# Redesigning a nanobody against a Zn-dependent protease

The target is a Zn-dependent protease from Lactobacillaceae, or possibly one domain of it.

Target sequence: MRKMTWLKTLAVFVVSLGLWGGPSVTSAAAATVTPFGAQRFAHDHATYVITTKSAYYRRIWQEAIQAWNQTGAFKFEAGTKRHAQIKLDTDSRQQAAMMGDNVGVTQYWAKNNDLTTVTSTLNPELMHAFGYSRADDEHVAEHELGHAMGLNHNPSKDSVMYYRDRSVGIQKVDVLGVEERYHTPAGESD

Starting nanobody, numbered sequentially along the chain: QGQLVESGGGLVQPGGSLRLSCADAGSGFSKYVLGWYRQAPGKERELVARIGALDVERYADFVKGRFTISRDNAKSTLYLQMNSLKPEDTAMYYCAKDDGGNVFSDKTYWGQGTRVTVSA

Predicted structure:
């Protein structure tokens, strides 16, 4: 029996990170713990594989993984192409059409709200067009890994999960969000 | 990577306090996930507390607010303040650092341990 015939939830978290020259970010509400949705991995760890052929974006993904792993709230572990739970890539022609104006997209499949497969994709053409620095690119990868773990957008710009700013990496509120996500049963959100 | 050395263990009465220290001679102390573990005779080693980047702390359920993990990055030293000690806390206590963010290595480095005895 295939997992696809049981219970499958497809949700796409779409991140539009930073329109260059857009209006100043309005002061957000006081810093809040980064919220999360109903889905999570079964455990506070998951396997990944980096499938992009770009040495540059491979390094970007590796640095974002290291940044999250250093928090201790969740552990991304190297896996194989065939069996990894998380696939990390840069856009294809088909994915680029779906991404629209988004510099990163995370898609997932779940069974009973337990994530089984996640794909996170960066859009190099948009990031270059927007003049993103290497640090900005790396923050986008951190943001998409946040979605992969089950985090939602934070209304505070002082969060890597803010929906459009890439000037900020992982913050304490994001780490607390992951801790709470993985101490809250799958199917329950904040 | 550095060598971890625990100190501060000893014999204490129930209800007493101890402060464990773990000095790290290595580099990059602030970037690791750091933790205290314990092993009582005949039991498996278990997590007591850990602290990661951005100083987010996690405690085992049995701690129940009695222990506090902290670190001093300037001294490359990890601490465990243990209050309200119980005979059940008698164990060998180990510090550990985890370099799991390094894509070329995924190692946990362990100290040799310090003994804590809480006499009933």
């Amino acid at each position: 029996m295939r997992k696809m015939t049981w219970l499958k939830t497809l949700a796409v978290f779409v991140v539009s990170l930073g329109l260059w020259g857009g209006p100043s970010v309005t002061s957000a509400a006081a810093a809040t713990v980064t919220p999360f949705g109903a889905q999570r991995f079964a455990h506070d760890h998951a396997t990944y594989v980096i499938t992009t052929k770009s040495a540059y974006y491979r390094r970007i993904w590796q640095e974002a993984i290291q940044a999250w792993n250093q928090t201790g709230a969740f552990k991304f572990e190297a896996g194989t192409k065939r069996h990894a739970q998380i696939k990390l890539d840069t856009d294809s022609r088909q994915q680029a059409a779906m991404m629209g104006d988004n510099v990163g997209v995370t898609q997932y499949w779940a069974k009973n709200n337990d994530l089984t497969t996640v794909t996170s994709t960066l859009n190099p053409e948009l990031m270059h067009a927007f003049g993103y620095s290497r640090a900005d690119d790396e923050h986008v990868a951190e943001h998409e890994l946040g979605h992969a773990m089950g985090l939602n957008h934070n209304p505070s710009k002082d969060s890597v999960m803010y929906y459009r700013d890439r000037s900020v990496g992982i913050q304490k509120v994001d780490v607390l969000g992951v801790e709470e996500r993985y101490h809250t049963p799958a199917g329950e959100s904040d | 990577q550095g060598q971890l050395v625990e100190s501060g263990g000893g014999l204490v009465q129930p209800g007493g306090s101890l402060r464990l220290s773990c000095a790290d001679a290595g580099s990059g102390f602030s970037k690791y996930v750091l933790g205290w573990y314990r092993q009582a005779p005949g039991k498996e080693r278990e997590l007591v507390a850990r602290i990661g980047a951005l100083d987010v702390e996690r405690y085992a359920d049995f701690v129940k607010g009695r222990f506090t993990i902290s670190r001093d990055n300037a001294k490359s030293t990890l601490y465990l303040q243990m209050n309200s000690l119980k005979p059940e806390d008698t164990a060998m206590y180990y510090c550990a650092k985890d370099d799991g963010g390094n894509v070329f290595s995924d190692k946990t480095y362990w100290g040799q341990g310090t003994r804590v005895t809480v006499s009933a």

All structures and outcomes here are computed predictions, untested by experiment.

## 1. G52L, G100L, G101Y

Problem: The binder's Gly52 (CDR2) grazes target Gln70 and Thr71. In CDR3, Gly100's backbone hydrogen-bonds to target Asn69, and Gly101 brushes target Gln66 and Asn69. What happens when all three gain side chains?

Solution: Predicted affinity decreases sharply, and the starting design remains the running best. No reliable binding pose emerges. Crowding or lost flexibility could be responsible, but no single substitution can be blamed.

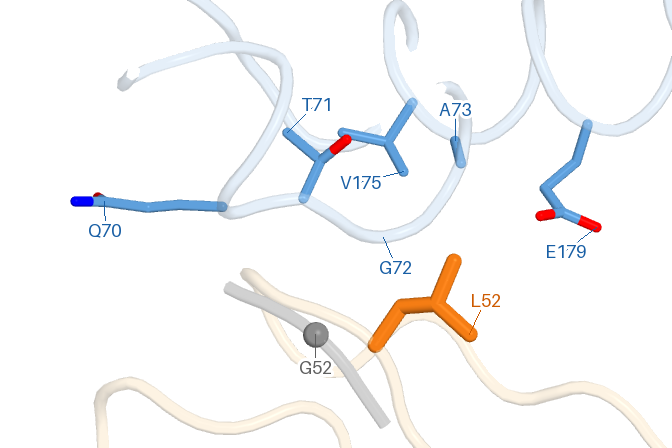
G52L near target Gln70, Thr71 and Gly72, with the old residue gray, the new one orange and the target blue. Throughout, dashed lines are the polar contacts of just the one model drawn; some don't hold up in repeat predictions, and the text doesn't count them.

## 2. L54Y, R58D

Problem: In CDR2, Leu54 rests against target Ile170 and Gln171, while Arg58 forms a salt bridge with target Asp44 and hydrogen-bonds to target His183. How do a ring and a reversed charge fare?

Solution: The mutant is predicted to be advantageous and becomes the running best. Tyr54 adds contacts with target Thr71, Lys172 and Val175 and hydrogen-bonds to Ile170's backbone. Asp58 keeps the His183 bond despite lying near the target's acidic Asp44 and Glu179. Binder Arg50 now pairs with Asp44, and binder Val56 reaches Glu179. These gains plausibly outweigh the repulsion.

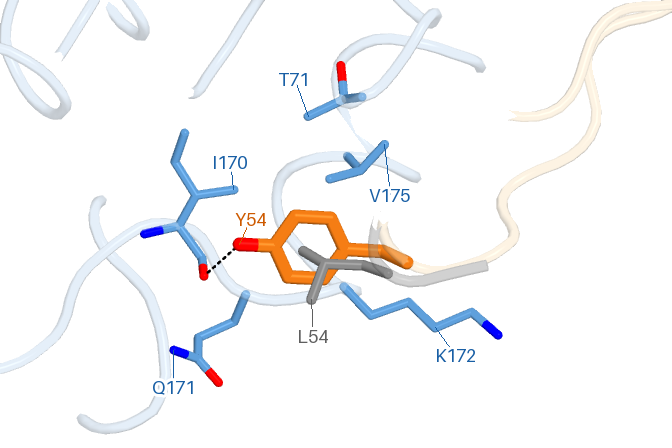
L54Y beside target Thr71, Ile170, Gln171, Lys172 and Val175.

## 3. Y54F, E57N, G100E

Problem: Binder Tyr54 bonds to target Ile170, Glu57 (CDR2) skims target Glu179, and Gly100 now only brushes target Gln66, Asn69 and Gln70. What follows from removing a hydroxyl and relocating a negative charge?

Solution: This is expected to hurt badly. Phe54 keeps the packing but loses the hydrogen bond. Glu100 pairs with target Lys75 while binder Asp98 loses that partner, so the mutant seems merely to trade salt bridges.

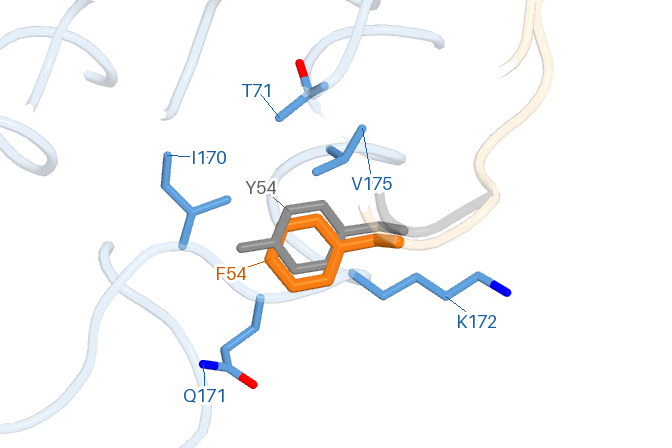
Y54F among target Thr71, Ile170 and Val175.

## 4. A53H, E57H

Problem: Ala53, in CDR2, nestles against target Gln70, their backbones hydrogen-bonded. Binder Glu57 hardly reaches target Glu179. Does histidine suit these positions?

Solution: The pair is predicted to be very damaging. No dependable pose is found; perhaps a ring at 53 disturbs the backbone pairing, though His57 may contribute.

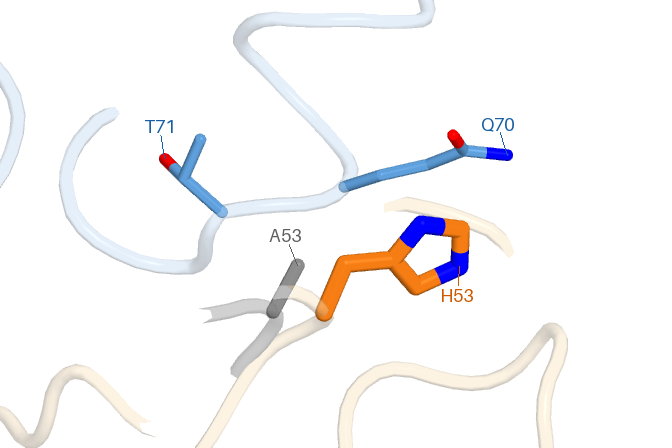
A53H next to target Gln70 and Thr71.

## 5. A53L, V56D, G100N

Problem: Val56, in CDR2, lies against Lys172, Val175, Leu176 and Glu179 on a target helix. Binder Ala53 bonds to target Gln70, which binder Gly100 grazes. What do these three substitutions do?

Solution: Predicted affinity decreases steeply. The nanobody cannot be placed with confidence. Aspartate beside nonpolar side chains is a likely liability, since burying a charge is costly, but its effect is not isolated.

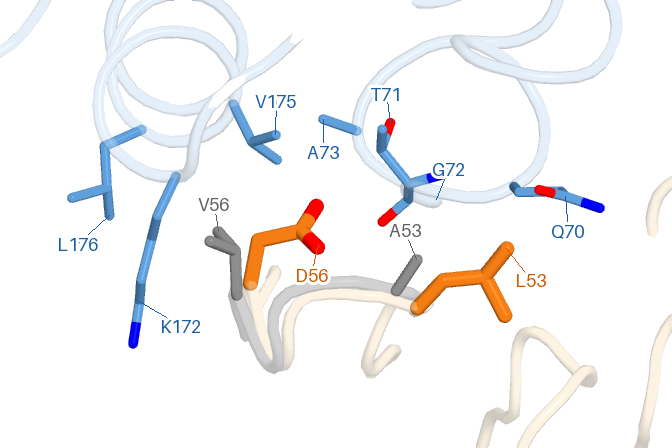
V56D and A53L overlaid on the earlier pose, near target Gln70, Val175 and Leu176.

## 6. V33T, R50K

Problem: Val33 (CDR1) contacts target Gln70 and Gly72. Arg50 (CDR2) pairs with target Asp44 and hydrogen-bonds to Gly72's backbone. How do conservative substitutions fare here?

Solution: They are expected to hurt. Lys50 keeps both interactions, but Thr33 makes only glancing contact, and binder Tyr54 loses target Lys172. Looser packing may explain the decline, even though threonine resembles valine in shape.

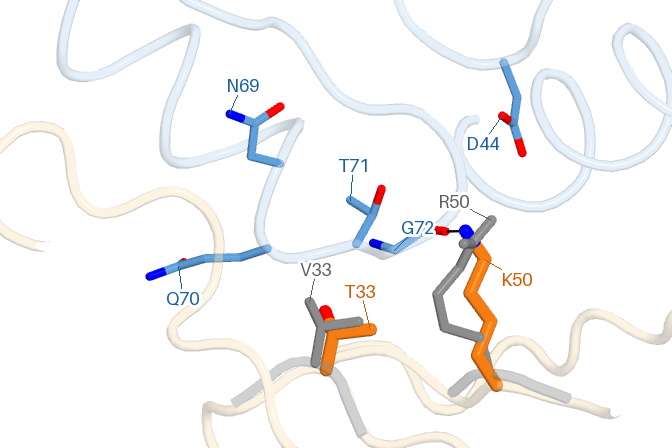
V33T and R50K with target Asp44, Gln70 and Gly72.

## 7. K31L, Y54F

Problem: Lys31 (CDR1) brushes target Gln70, and binder Tyr54 hydrogen-bonds to target Ile170. What if both become more hydrophobic?

Solution: Predicted affinity decreases. Leu31 stays peripheral, and Phe54 packs as tyrosine does, without the bond. An aromatic ring here may need its hydroxyl to be worthwhile, although losing Lys31 could also matter.

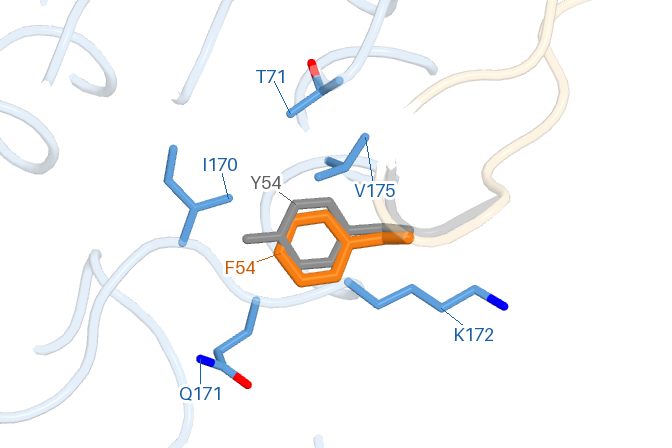
Y54F beside target Ile170, Gln171 and Lys172.

## 8. R50L, G100A

Problem: Binder Arg50 engages target Asp44 and Gly72, while binder Gly100 lightly touches target Asn69 and its neighbours. What is the effect of two nonpolar replacements?

Solution: The mutant is predicted to be severely damaging and yields no trustworthy pose. Leucine can supply neither arginine's salt bridge nor its side-chain hydrogen bond, a probable cost. Ala100 might also restrict CDR3.

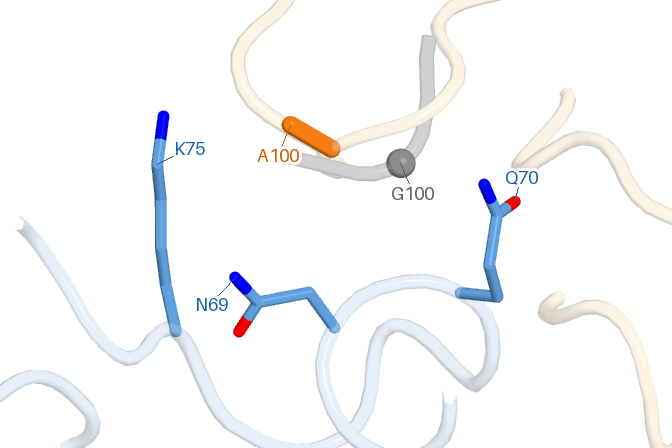
G100A near target Asn69, Gln70 and Lys75.

## 9. G52L, G100Y

Problem: Binder Gly52 skims target Gln70, Thr71 and Gly72, and binder Gly100 skims target Gln66, Asn69 and Gln70. What does added bulk do?

Solution: It is expected to hurt. Leu52 meets target Gly72, Ala73 and Val175, and Tyr100 meets target Asn69 and Gly72. Binder Ala53 and Gly101 gain backbone hydrogen bonds. However, binder Val33 loses its packing and Arg50 its salt bridge, suggesting that the new contacts displace more valuable ones.

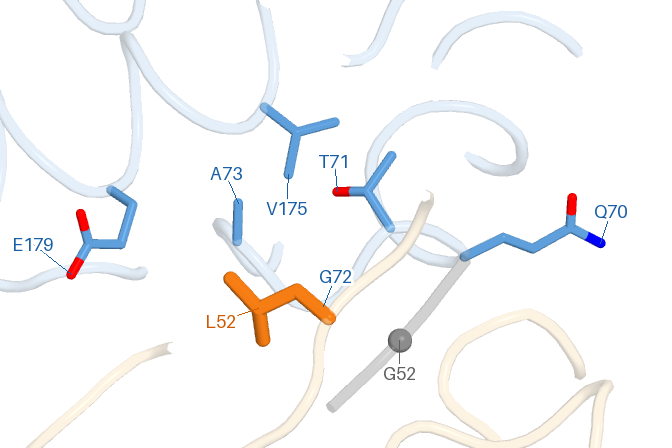
G52L with target Gly72, Ala73 and Val175.

## 10. D58K, D98E, F104E

Problem: Binder Asp58 bonds to target His183 near two target acids. In CDR3, Asp98 pairs with target Lys75, and Phe104 grazes target Gln62. How does this rearrangement of charges fare?

Solution: Predicted affinity decreases. Lys58 trades His183 for a salt bridge with target Asp44 and a bond to target Ala73's backbone. Neither glutamate holds a lasting contact. The lost Lys75 bridge may be the cost, which would make side-chain length important at 98.

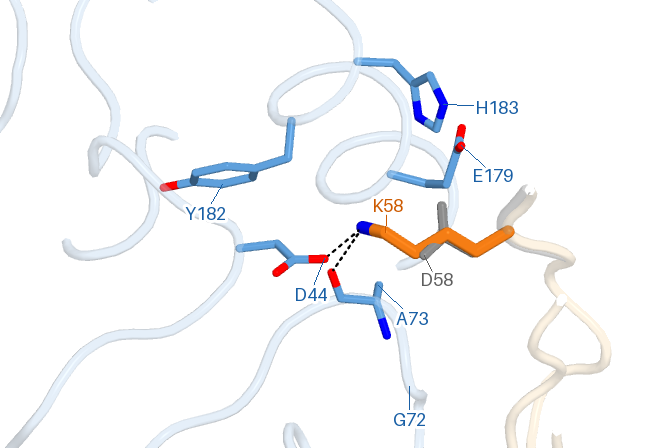
D58K among target Asp44, Ala73, Glu179 and His183.

## 11. G52I, D58P

Problem: Binder Gly52 brushes target Gln70 through Gly72, and binder Asp58 touches target Glu179 and bonds to His183. What happens with isoleucine and proline?

Solution: A large decrease in affinity is predicted, with no convincing pose. Proline cannot replace aspartate's side-chain hydrogen bonding, and either substitution could distort CDR2.

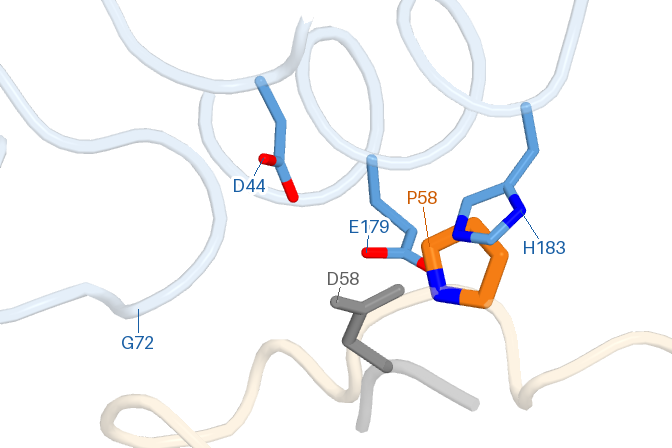
D58P overlaid on the earlier pose, near target Asp44, Glu179 and His183.

## 12. G52R, D58F

Problem: Binder Gly52 again starts beside target Gly72, and Asp58 bonded to target His183. How do arginine and phenylalanine compare?

Solution: They are expected to hurt greatly. Without a credible pose, contacts cannot explain why, though two large side chains might crowd the interface.

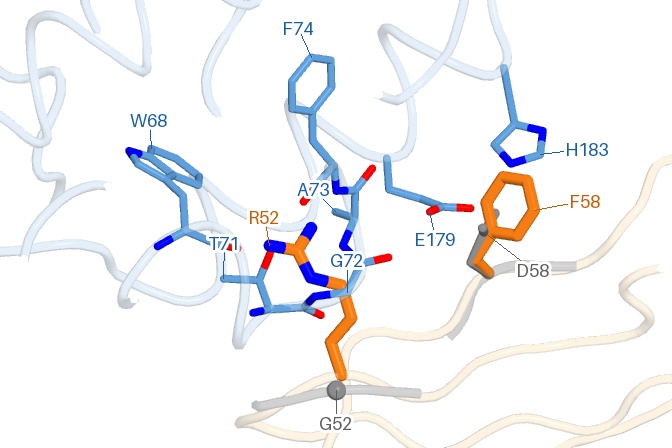
D58F and G52R overlaid on the earlier pose, near target Gly72, Glu179 and His183.

## 13. Y54D, V56T, Y59F

Problem: In CDR2, Tyr54 and Val56 both lean on target Lys172 and Val175, while Tyr59 grazes target Glu179 and His183. What if the first two become more polar and the third less so?

Solution: The combination is predicted to be highly damaging, leaving the binding pose uncertain. Poorer cover of the nonpolar surface around target Val175 is a plausible cause.

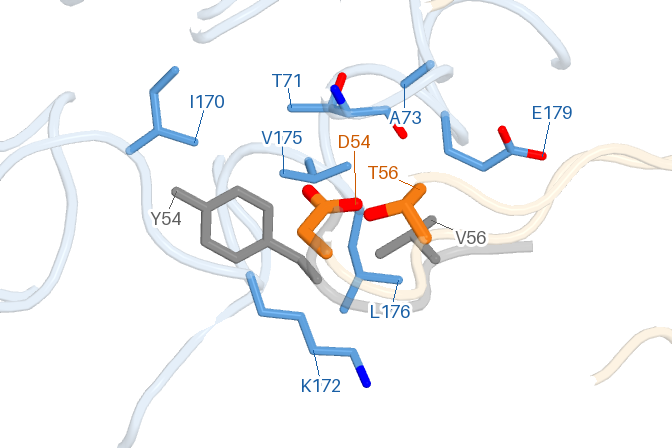
Y54D and V56T overlaid on the earlier pose, near target Ile170, Val175 and Leu176.

## 14. V56A, D58H

Problem: Binder Val56 sits against the target helix at Val175 and Leu176, and binder Asp58 bonds to target His183. What do alanine and histidine bring?

Solution: Predicted affinity decreases greatly, and no clear pose results. Alanine may be too short to reach the helix, although His58 could share responsibility.

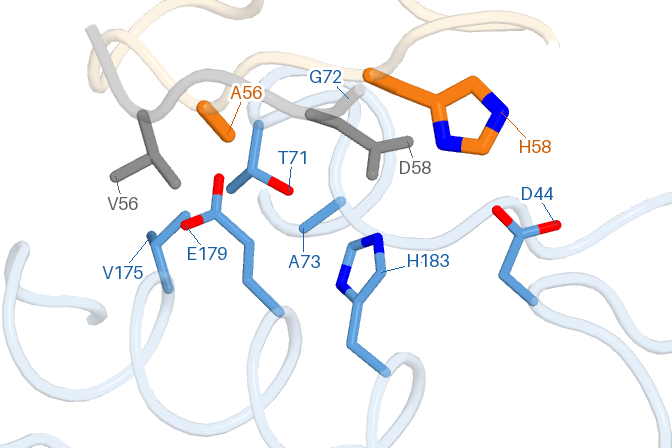
V56A and D58H with target Asp44, Val175, Glu179 and His183.

## 15. A53V, Y54L, F104E

Problem: Binder Ala53 pairs with target Gln70, Tyr54 packs broadly and bonds to target Ile170, and Phe104 brushes target Gln62. What happens when Leu54 returns alongside valine and glutamate?

Solution: The mutant is expected to help and becomes the running best. Val53 keeps the Gln70 interactions, Leu54 touches only Ile170, and Glu104 has no stable partner. Binder Val56 loses target Glu179, while binder Asp58 is no longer close to target Asp44. Reduced repulsion may contribute, but the contacts do not clearly explain the gain.

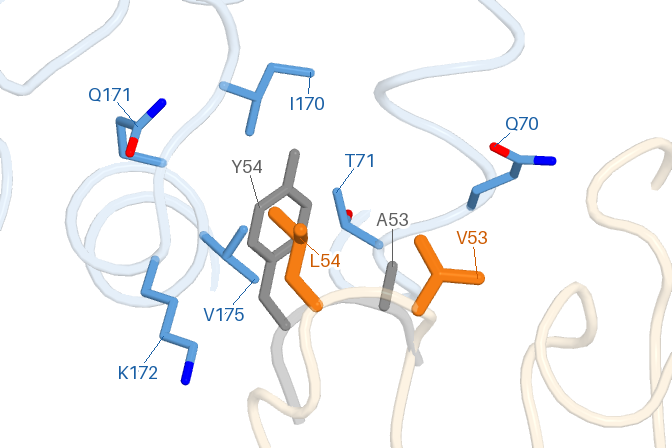
Y54L and A53V beside target Gln70, Thr71 and Ile170.

## What this target wants

The best design overall is mutant 15: QGQLVESGGGLVQPGGSLRLSCADAGSGFSKYVLGWYRQAPGKERELVARIGVLDVEDYADFVKGRFTISRDNAKSTLYLQMNSLKPEDTAMYYCAKDDGGNVESDKTYWGQGTRVTVSA

It carries A53V, R58D and F104E relative to the start. Its predicted affinity is far higher, and its interface is modelled with moderate confidence.

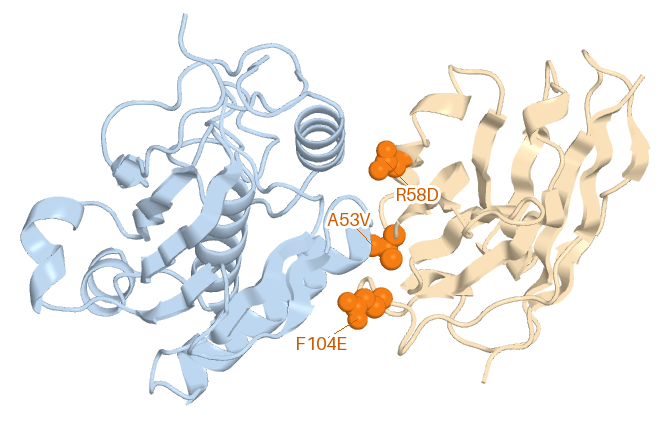
The final complex, with the target pale blue, the binder pale orange and side chains that differ from the start as orange spheres.

The predictions favor an interface centred on CDR2. Arg50 engages target Asp44 and Gly72, and a compact Val53 pairs its backbone with target Gln70. Nonpolar Leu54 and Val56 cover target Ile170 and the helix bearing Lys172, Val175 and Leu176; tyrosine also fits at 54. Asp58 and framework Asp61 hydrogen-bond to target His183.

Elsewhere they favor nonpolar Val33 against target Gln70 and Gly72, and the short acid Asp98 opposite target Lys75. The backbones of binder Asp99 and Gly100 bond to target Gln66 and Asn69, respectively.

They disfavor replacing the binder's glycines at 52 and 100, placing histidine or leucine at 53, making 56 smaller or polar, and sacrificing the salt bridges at 50 and 98. Because every mutant combines substitutions, these preferences for individual positions remain inferences.